The target is a winged helix-turn-helix domain-containing protein from Oceanospirillaceae, possibly just one domain of the full protein. Its site combines a helical surface of hydrophobic and charged side chains with neighbouring loops. The binder is a nanobody (VHH), numbered sequentially along its chain.

Target sequence: MKGMKHPNTSTAQRERFLTSLESAGGRGISTLEARNLLDILHPSGRIKELREQGYEITTIWSREQTATREHRVARYVLISESDCDAC

Starting nanobody: QVQLQESGGGSVQPGGSLTLSCAASGYGYIIGSMGWFRQAPGKENEGVAAINYGGDRITYADSVKGRFTISRDNAKDTVYLRMNSLKPEDTAIYYCASESRSRTTGRYGLYWGQGTQVTVSS

Structure prediction before any mutation:
């Protein structure tokens, strides 16, 4: 459905990311989850934009020692007084 | 709330097959994209496969392409992962996840199941 309600503008991506971060709570959302389930191609860019809008989002970098190399996986956690807003 | 219930995990020998199922339910929610993620002990969560509502956008991790097949039955809001040619490195807890949208507010959310253990060893 070309041109229909499937916008993937940066604004639409930020809205999906933000509400999903709220639902995920302390578990957060990894870059893999954002790309695969939320159709957000560049999660780090959306997170930068959300931070600029005043949202407090922590990046948790995971490092895993494998037989061949260390790799990094970003996980984003919304941190705020919004614990009250979840009420 | 969206609830996800995985089933079908277990132990198999290398080369064996398993099919995982995950049923999603949530009064007042539209179940959107669904997918499978896995976490082995001491390792990071890894995306395995994902499928959108229409079934026309499917993603696989490179490590499982050709061996795993994701599908869904929208009448049951259930996603399946058929795993063939299993290897010891596929051993992990497999988690189902769903992107869902509230019918009332239109807000998106991401929800996870409890996980099901898959063990591949001789």
């Amino acid at each position: 459905m070309k041109g229909m309600k499937h916008p993937n503008t940066s604004t639409a991506q930020r809205e999906r990311f933000l509400t999903s971060l709220e639902s995920a709570g302390g578990r957060g959302i990894s870059t893999l989850e954002a790309r695969n389930l939320l159709d957000i191609l560049h999660p780090s860019g959306r997170i930068k934009e959300l931070r600029e809008q005043g949202y407090e989002i922590t990046t948790i970098w995971s490092r895993e020692q494998t037989a061949t190399r260390e790799h990094r996986v970003a996980r984003y956690v919304l941190i705020s007084e919004s614990d009250c807003d979840a009420c | 709330q969206v609830q996800l219930q995985e089933s079908g995990g277990g132990s198999v020998q290398p080369g064996g097959s398993l099919t995982l199922s995950c049923a999603a339910s949530g009064y007042g929610y539209i179940i959107g994209s669904m997918g499978w993620f896995r976490q082995a002990p001491g390792k990071e969560n890894e995306g395995v496969a994902a499928i959108n509502y229409g079934g026309d956008r499917i993603t696989y991790a490179d490590s499982v392409k050709g061996r795993f097949t994701i599908s869904r039955d929208n009448a049951k809001d259930t996603v399946y992962l058929r795993m063939n040619s299993l290897k010891p490195e596929d051993t992990a807890i497999y988690y189902c996840a769903s992107e869902s949208r509230s019918r009332t507010t239109g807000r998106y959310g991401l929800y996870w199941g409890q996980g099901t253990q898959v063990t591949v060893s001789s």

At the start, binder S33, F37, E99 and L110 gather around target L32, I29, L37 and L38, while binder R57 and R107 form salt bridges with target D39 and E22. Each variant is compared with the template, the best design so far. All structures and effects on binding here are a model's predictions, not measurements.

## Variant 1: R107H

Following R107H, the complex shows impaired predicted binding. R107, in CDR3, packs against target T19 and forms a salt bridge with target E22, whereas the histidine variant cannot be placed reliably. Histidine is shorter and mostly neutral, so it probably cannot sustain that ion pair.

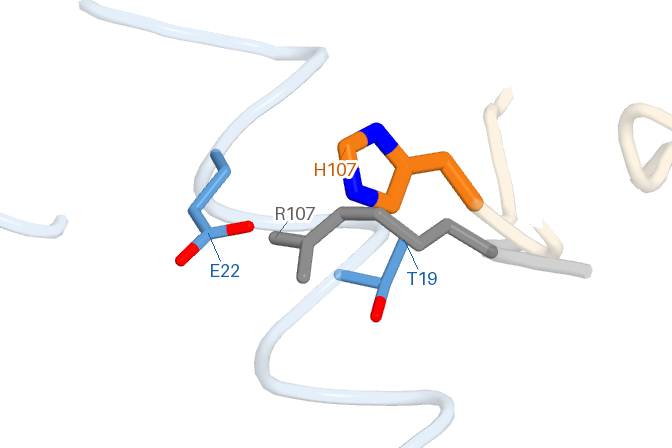
R107H beside target T19 and E22, with the old side chain in gray, the new one in orange and target residues in blue. Only one of the repeated predictions is pictured each time, with dashes for its possible hydrogen bonds; the discussion ignores those that don't recur across predictions.

## Variant 2: S100G

After S100G, the predicted affinity is higher, and this variant becomes the template. Neither residue at this CDR3 position touches the target consistently, so contacts do not explain the gain. Glycine may let the loop adopt a more suitable backbone shape.

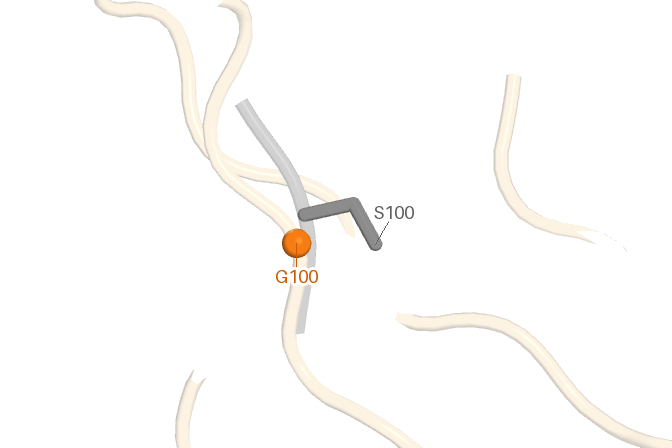
S100G, with no target residue close enough to be drawn.

## Variant 3: E99Y

E99Y leaves the nanobody a much weaker binder in the model. E99, in CDR3, rests against target L38, but with tyrosine no dependable pose emerges. The large, rigid ring may not fit the space.

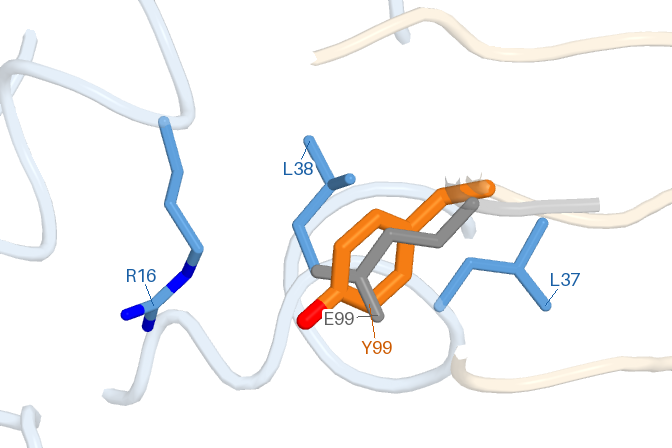
E99Y near target R16, L37 and L38.

## Variant 4: S33N+Y53F+G109R+L110G

Following S33N+Y53F+G109R+L110G, modelled binding is severely impaired and the pose is uncertain. In the template, binder S33 meets target L37, Y53 lies on target K2 and G3, G109 grazes target S20 and S23, and L110 covers target I29, L37 and L38. Removing that leucine's side chain and crowding position 109 are both plausible causes, but their effects cannot be separated.

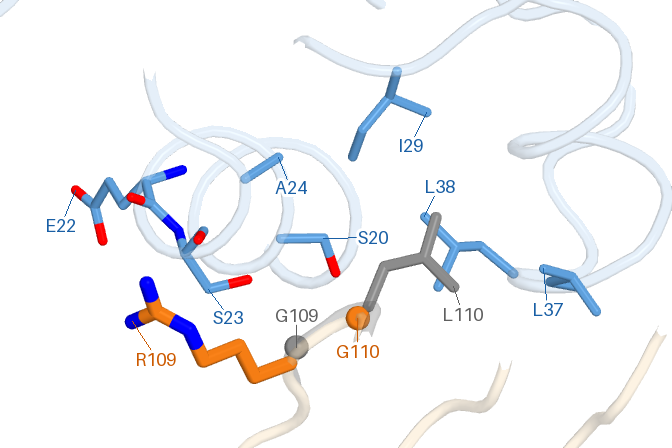
L110G and G109R laid onto the template's pose, near target S20, S23, I29, L37 and L38.

## Variant 5: E99L

After E99L, the predicted affinity is much higher, and the substitution joins the template. Leucine packs against target L38, just as glutamate does. The likely difference is chemical: a hydrophobic side chain now meets a hydrophobic partner, and no carboxylate has to give up its water there.

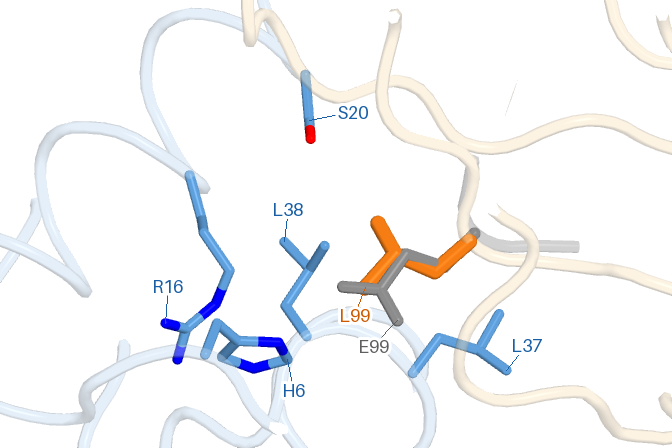
E99L among target H6, R16, S20, L37 and L38.

## Variant 6: Y53R+G54D+T59V+L110I

Y53R+G54D+T59V+L110I makes the nanobody a stronger predicted binder, and all four substitutions enter the template. In CDR2, position 53 loses its contact with target G3, D54 comes within grazing distance of target K5, and V59 brushes target N36 as threonine does. In CDR3, I110 keeps leucine's contacts with target I29, L37 and L38. A better hydrophobic fit or attraction to the lysine could contribute, but no single substitution can be credited.

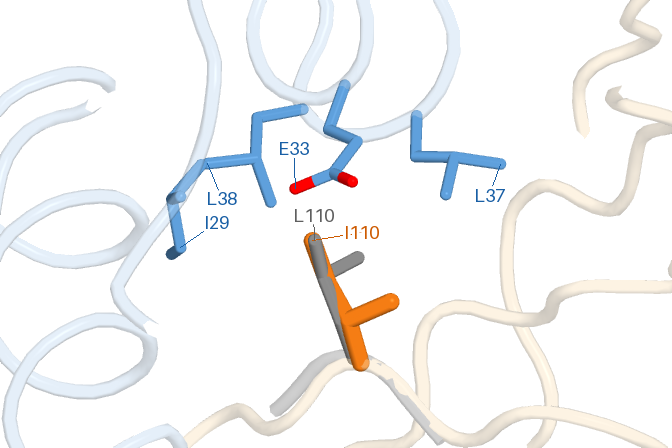
L110I beside target I29, E33, L37 and L38.

## Variant 7: L99D

Following L99D, the complex shows greatly impaired predicted binding. Aspartate keeps the contact with target L38 and adds one with L37. Binder A97 also reaches target L37, and binder Y108 gains a backbone hydrogen bond with target S23. These additions apparently cannot offset the cost of putting a charge against the target's leucines.

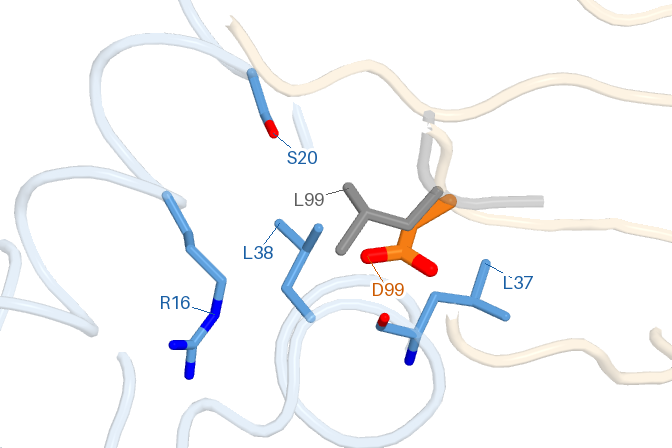
L99D near target R16, S20, L37 and L38.

## Variant 8: R57K+V59Q+A97F+R107K

After R57K+V59Q+A97F+R107K, the expected affinity is far lower, and the model settles on no clear pose. The template's R57 and R107 pair with target D39 and E22, while its V59 and A97 only skim target N36 and L37. Lysine retains the charge but lacks arginine's broad hydrogen-bonding group, and phenylalanine needs much more room than alanine. Either could matter.

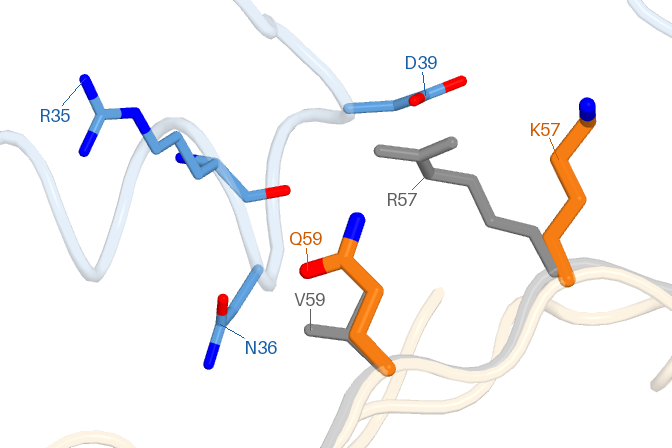
V59Q and R57K laid onto the template's pose, near target R35, N36 and D39.

## Variant 9: Y108H

Y108H leaves the nanobody about as good a binder in the prediction, and the template keeps tyrosine. Both residues at this CDR3 position lie against target R16 and make a backbone hydrogen bond with target T19. Histidine adds hydrogen bonds to target E15 and the backbone of S20, and binder R57 gains one to the backbone of target N36, with no net benefit. Either ring seems adequate here.

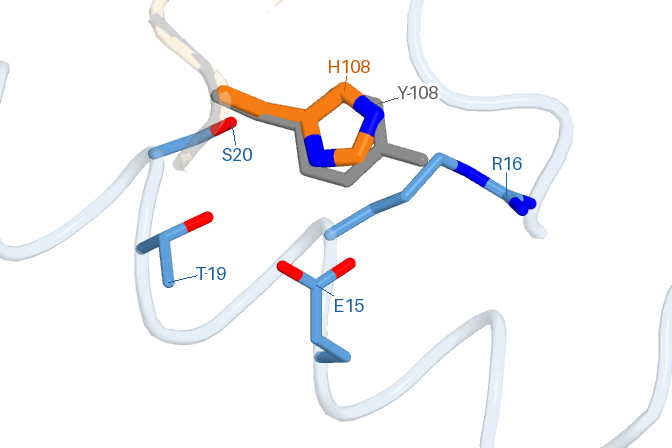
Y108H beside target E15, R16, T19 and S20.

## Variant 10: L99F

Following L99F, predicted binding is badly impaired. Leucine's packing against target L38 gives way to an unresolved pose. Since tyrosine also fares poorly here, hydrophobicity alone seems insufficient, and an aromatic ring is probably too bulky or the wrong shape.

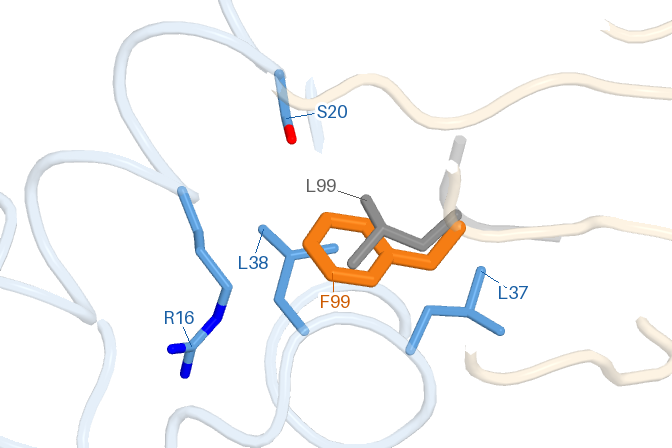
L99F near target R16, S20, L37 and L38.

## Variant 11: Y108D

After Y108D, the computed affinity is much lower, and the binder has no trustworthy placement. Aspartate might seem a good partner for target R16, but it removes the ring that lies against that residue. It also brings a negative charge near target E15, which may repel it.

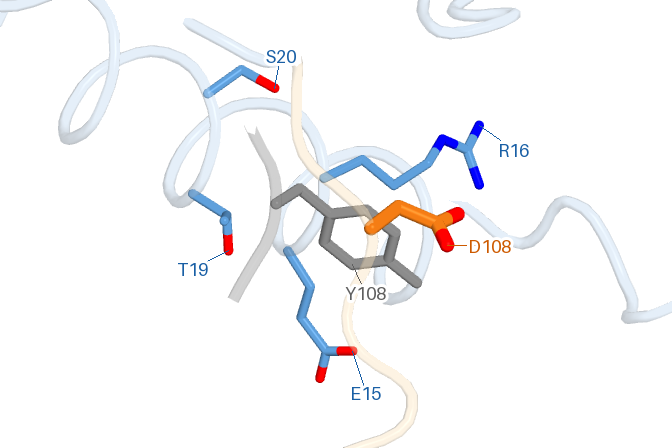
Y108D near target E15, R16, T19 and S20.

## Variant 12: D54H+L99S+Y108S+Y111M

D54H+L99S+Y108S+Y111M leaves the nanobody a far weaker predicted binder. H54 packs against target K5, and S99 trades packing on target L38 for a hydrogen bond to the backbone of L37. S108 keeps its contacts with target R16 and T19 and adds backbone hydrogen bonds with S20 and S23. M111 loses tyrosine's faint contact with target S23, while binder A97 settles against target L37. Lost hydrophobic surface plausibly outweighs the new polar contacts, though no substitution is isolated.

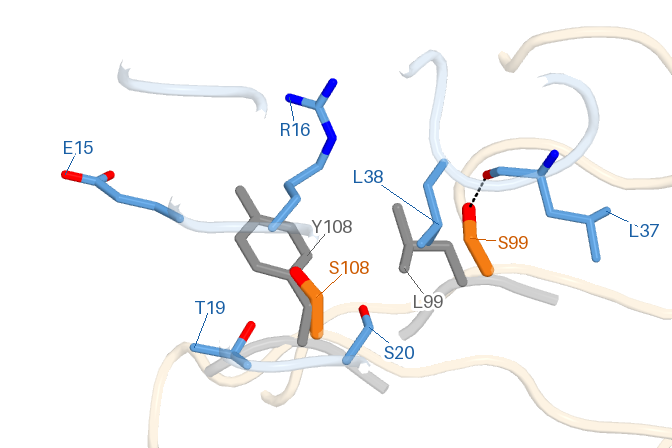
Y108S and L99S near target E15, R16, T19, S20, L37 and L38.

## Variant 13: G106L

Following G106L, the complex shows sharply impaired predicted binding. G106, in CDR3, just brushes target E15, whereas leucine finds no lasting contact and the binder's pose shifts. The loop may need glycine's flexibility, or may lack room for a large side chain.

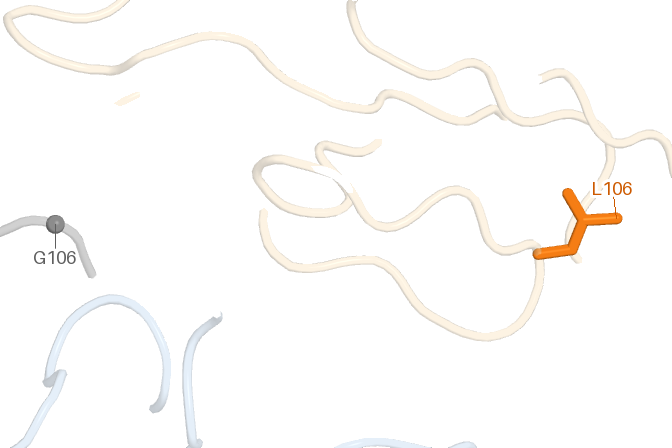
G106L, with the template laid onto the new pose and no target residue close enough to be drawn.

## Variant 14: D54G+L99D+G100S+I110L

After D54G+L99D+G100S+I110L, the predicted affinity is far lower, and the docking is uncertain. Positions 54, 100 and 110 return to their starting residues, while aspartate replaces the leucine facing target L38. L99D is very costly in the model even alone, making it the likeliest cause, though the reversions may contribute.

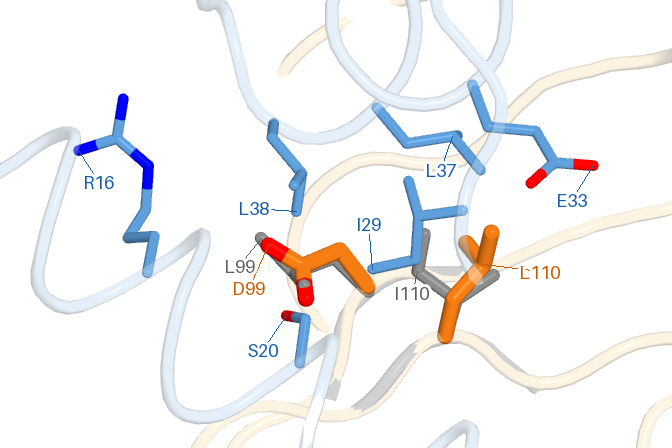
I110L and L99D laid onto the template's pose, near target R16, S20, I29, E33, L37 and L38.

## Variant 15: S33I+D54I+R107H+G109Y

S33I+D54I+R107H+G109Y leaves the nanobody a much weaker binder in the model, without a convincing pose. The template's S33, in CDR1, hydrogen-bonds to the backbone of target L37, which isoleucine's side chain cannot do. The variant also removes the aspartate near target K5 and the arginine paired with target E22, and adds bulk beside target S20 and S23. Only R107H has been shown unfavorable on its own.

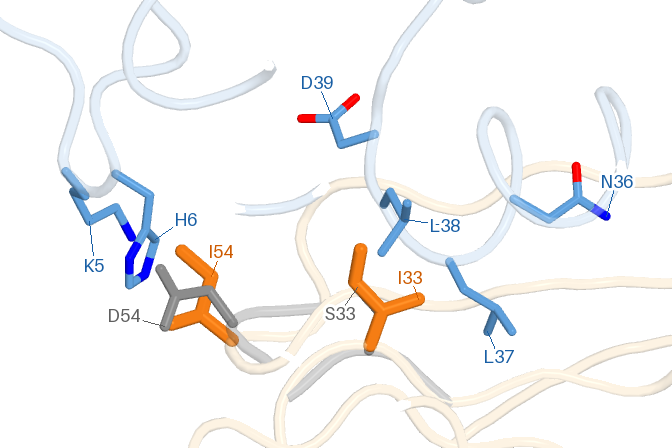
S33I and D54I laid onto the template's pose, near target K5, N36, L37, L38 and D39.

## Variant 16: R53F

Following R53F, predicted binding is essentially unchanged, so arginine stays. Phenylalanine rests on target G3, where arginine has no consistent partner. Binder I30 and L99 also meet target M4, and binder R57 hydrogen-bonds to the backbone of target R35. The target's N-terminus may be too mobile to reward extra packing.

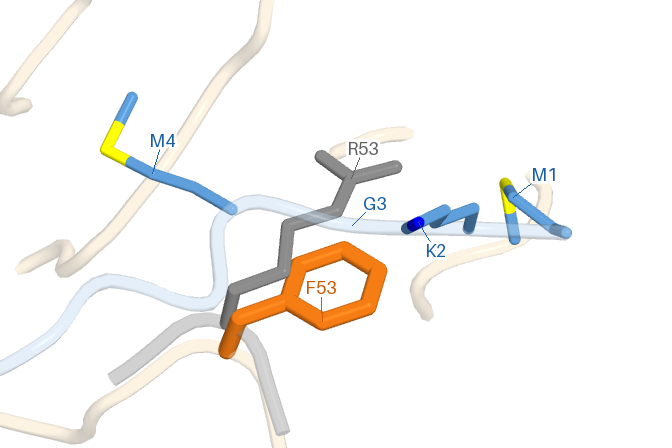
R53F beside target M1, K2, G3 and M4.

## Variant 17: S33P+D54G+L99E+I110L

After S33P+D54G+L99E+I110L, the expected affinity is much lower, and no reliable complex is found. Proline removes the hydroxyl available to the backbone of target L37 and constrains CDR1. The other substitutions restore starting residues, including the glutamate beside target L38. Undoing E99L probably accounts for part of the loss.

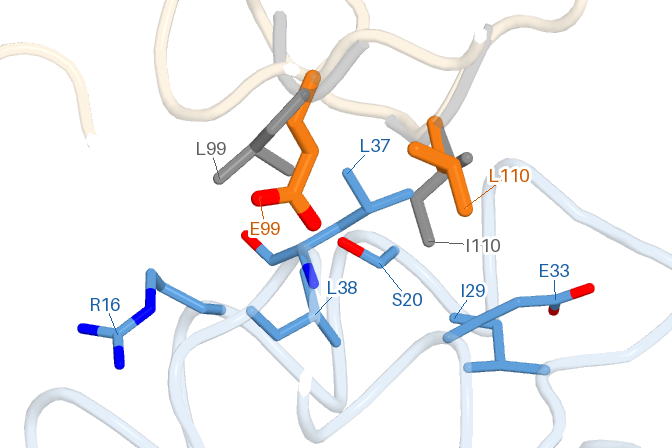
I110L and L99E laid onto the template's pose, near target R16, S20, I29, E33, L37 and L38.

## Variant 18: S33T+G35A+V59M+I110T

S33T+G35A+V59M+I110T leaves the nanobody a far weaker predicted binder. T33 still touches target L37 but loses the hydrogen bond to its backbone. T110 keeps target L37 but gives up I29 and L38, and binder E44 no longer packs against target S62. In return, binder A35 and A97 pack against target L37, binder F37 reaches target N36, and M59 skims target R35 and N36. The losses at positions 33 and 110 are plausible causes, though neither is tested alone.

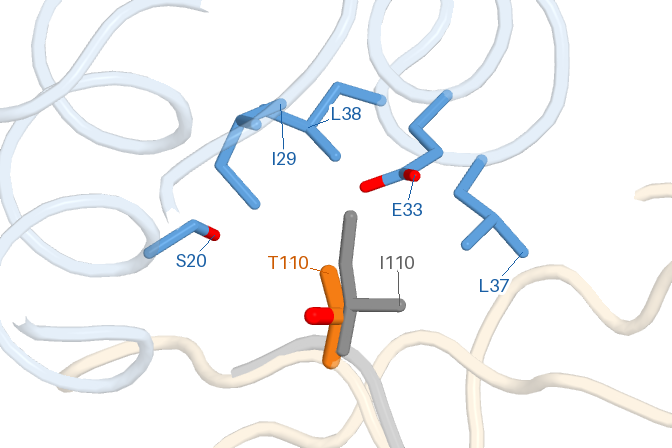
I110T near target S20, I29, E33, L37 and L38.

## Variant 19: D56E

Following D56E, the complex shows about the same predicted binding, and the template keeps aspartate. D56, in CDR2, only grazes target K5, while the longer glutamate forms a salt bridge with it. An ion pair at the edge of the interface may gain little in competition with water.

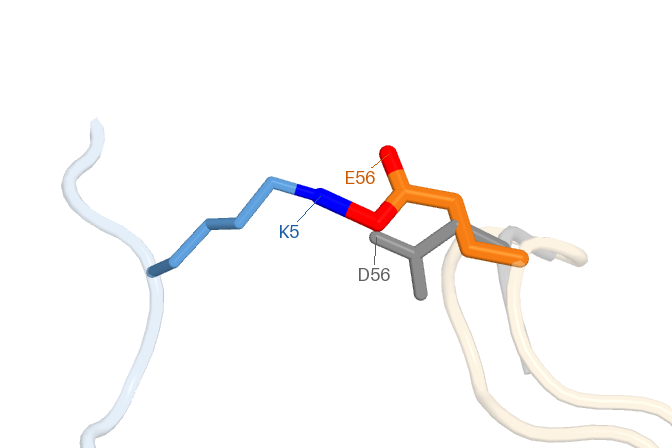
D56E beside target K5.

## The final design and its interface

The best design is variant 6, which carries Y53R+G54D+T59V+E99L+S100G+L110I. It is predicted to bind far better than the starting nanobody, with a confidently modelled interface.

Final sequence: QVQLQESGGGSVQPGGSLTLSCAASGYGYIIGSMGWFRQAPGKENEGVAAINRDGDRIVYADSVKGRFTISRDNAKDTVYLRMNSLKPEDTAIYYCASLGRSRTTGRYGIYWGQGTQVTVSS

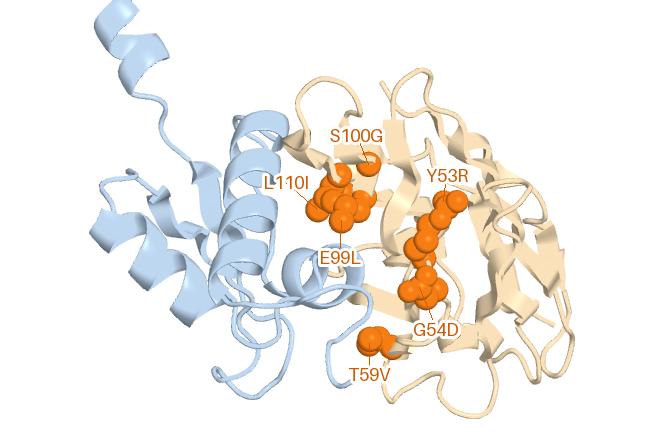
The final complex, with the target in pale blue, the binder in pale orange and side chains that differ from the start as orange spheres.

The predictions favor medium-sized aliphatic side chains over target I29, L37 and L38: leucine at binder position 99, and isoleucine or leucine at 110. Binder S33 supplies a small hydrogen-bond donor to the backbone of target L37. Framework F37 packs against target L32, E33 and L37, and framework W112 against target R27 and E33, though neither is varied here.

Around this core, binder R57, R101, R107 and E44 pair with target D39, E15, E22 and R63, respectively. Only R107 is tested alone, and arginine is favored there over histidine. Position 108 accepts tyrosine or histidine against target R16, and glycine is preferred at 100 and 106.

The predictions argue against acidic or aromatic residues at position 99, aspartate at 108 and leucine at 106. Extra contacts with the target's N-terminus, from position 53 or 56, bring no clear gain, and added hydrogen bonds do not appear to make up for lost hydrophobic packing in the core.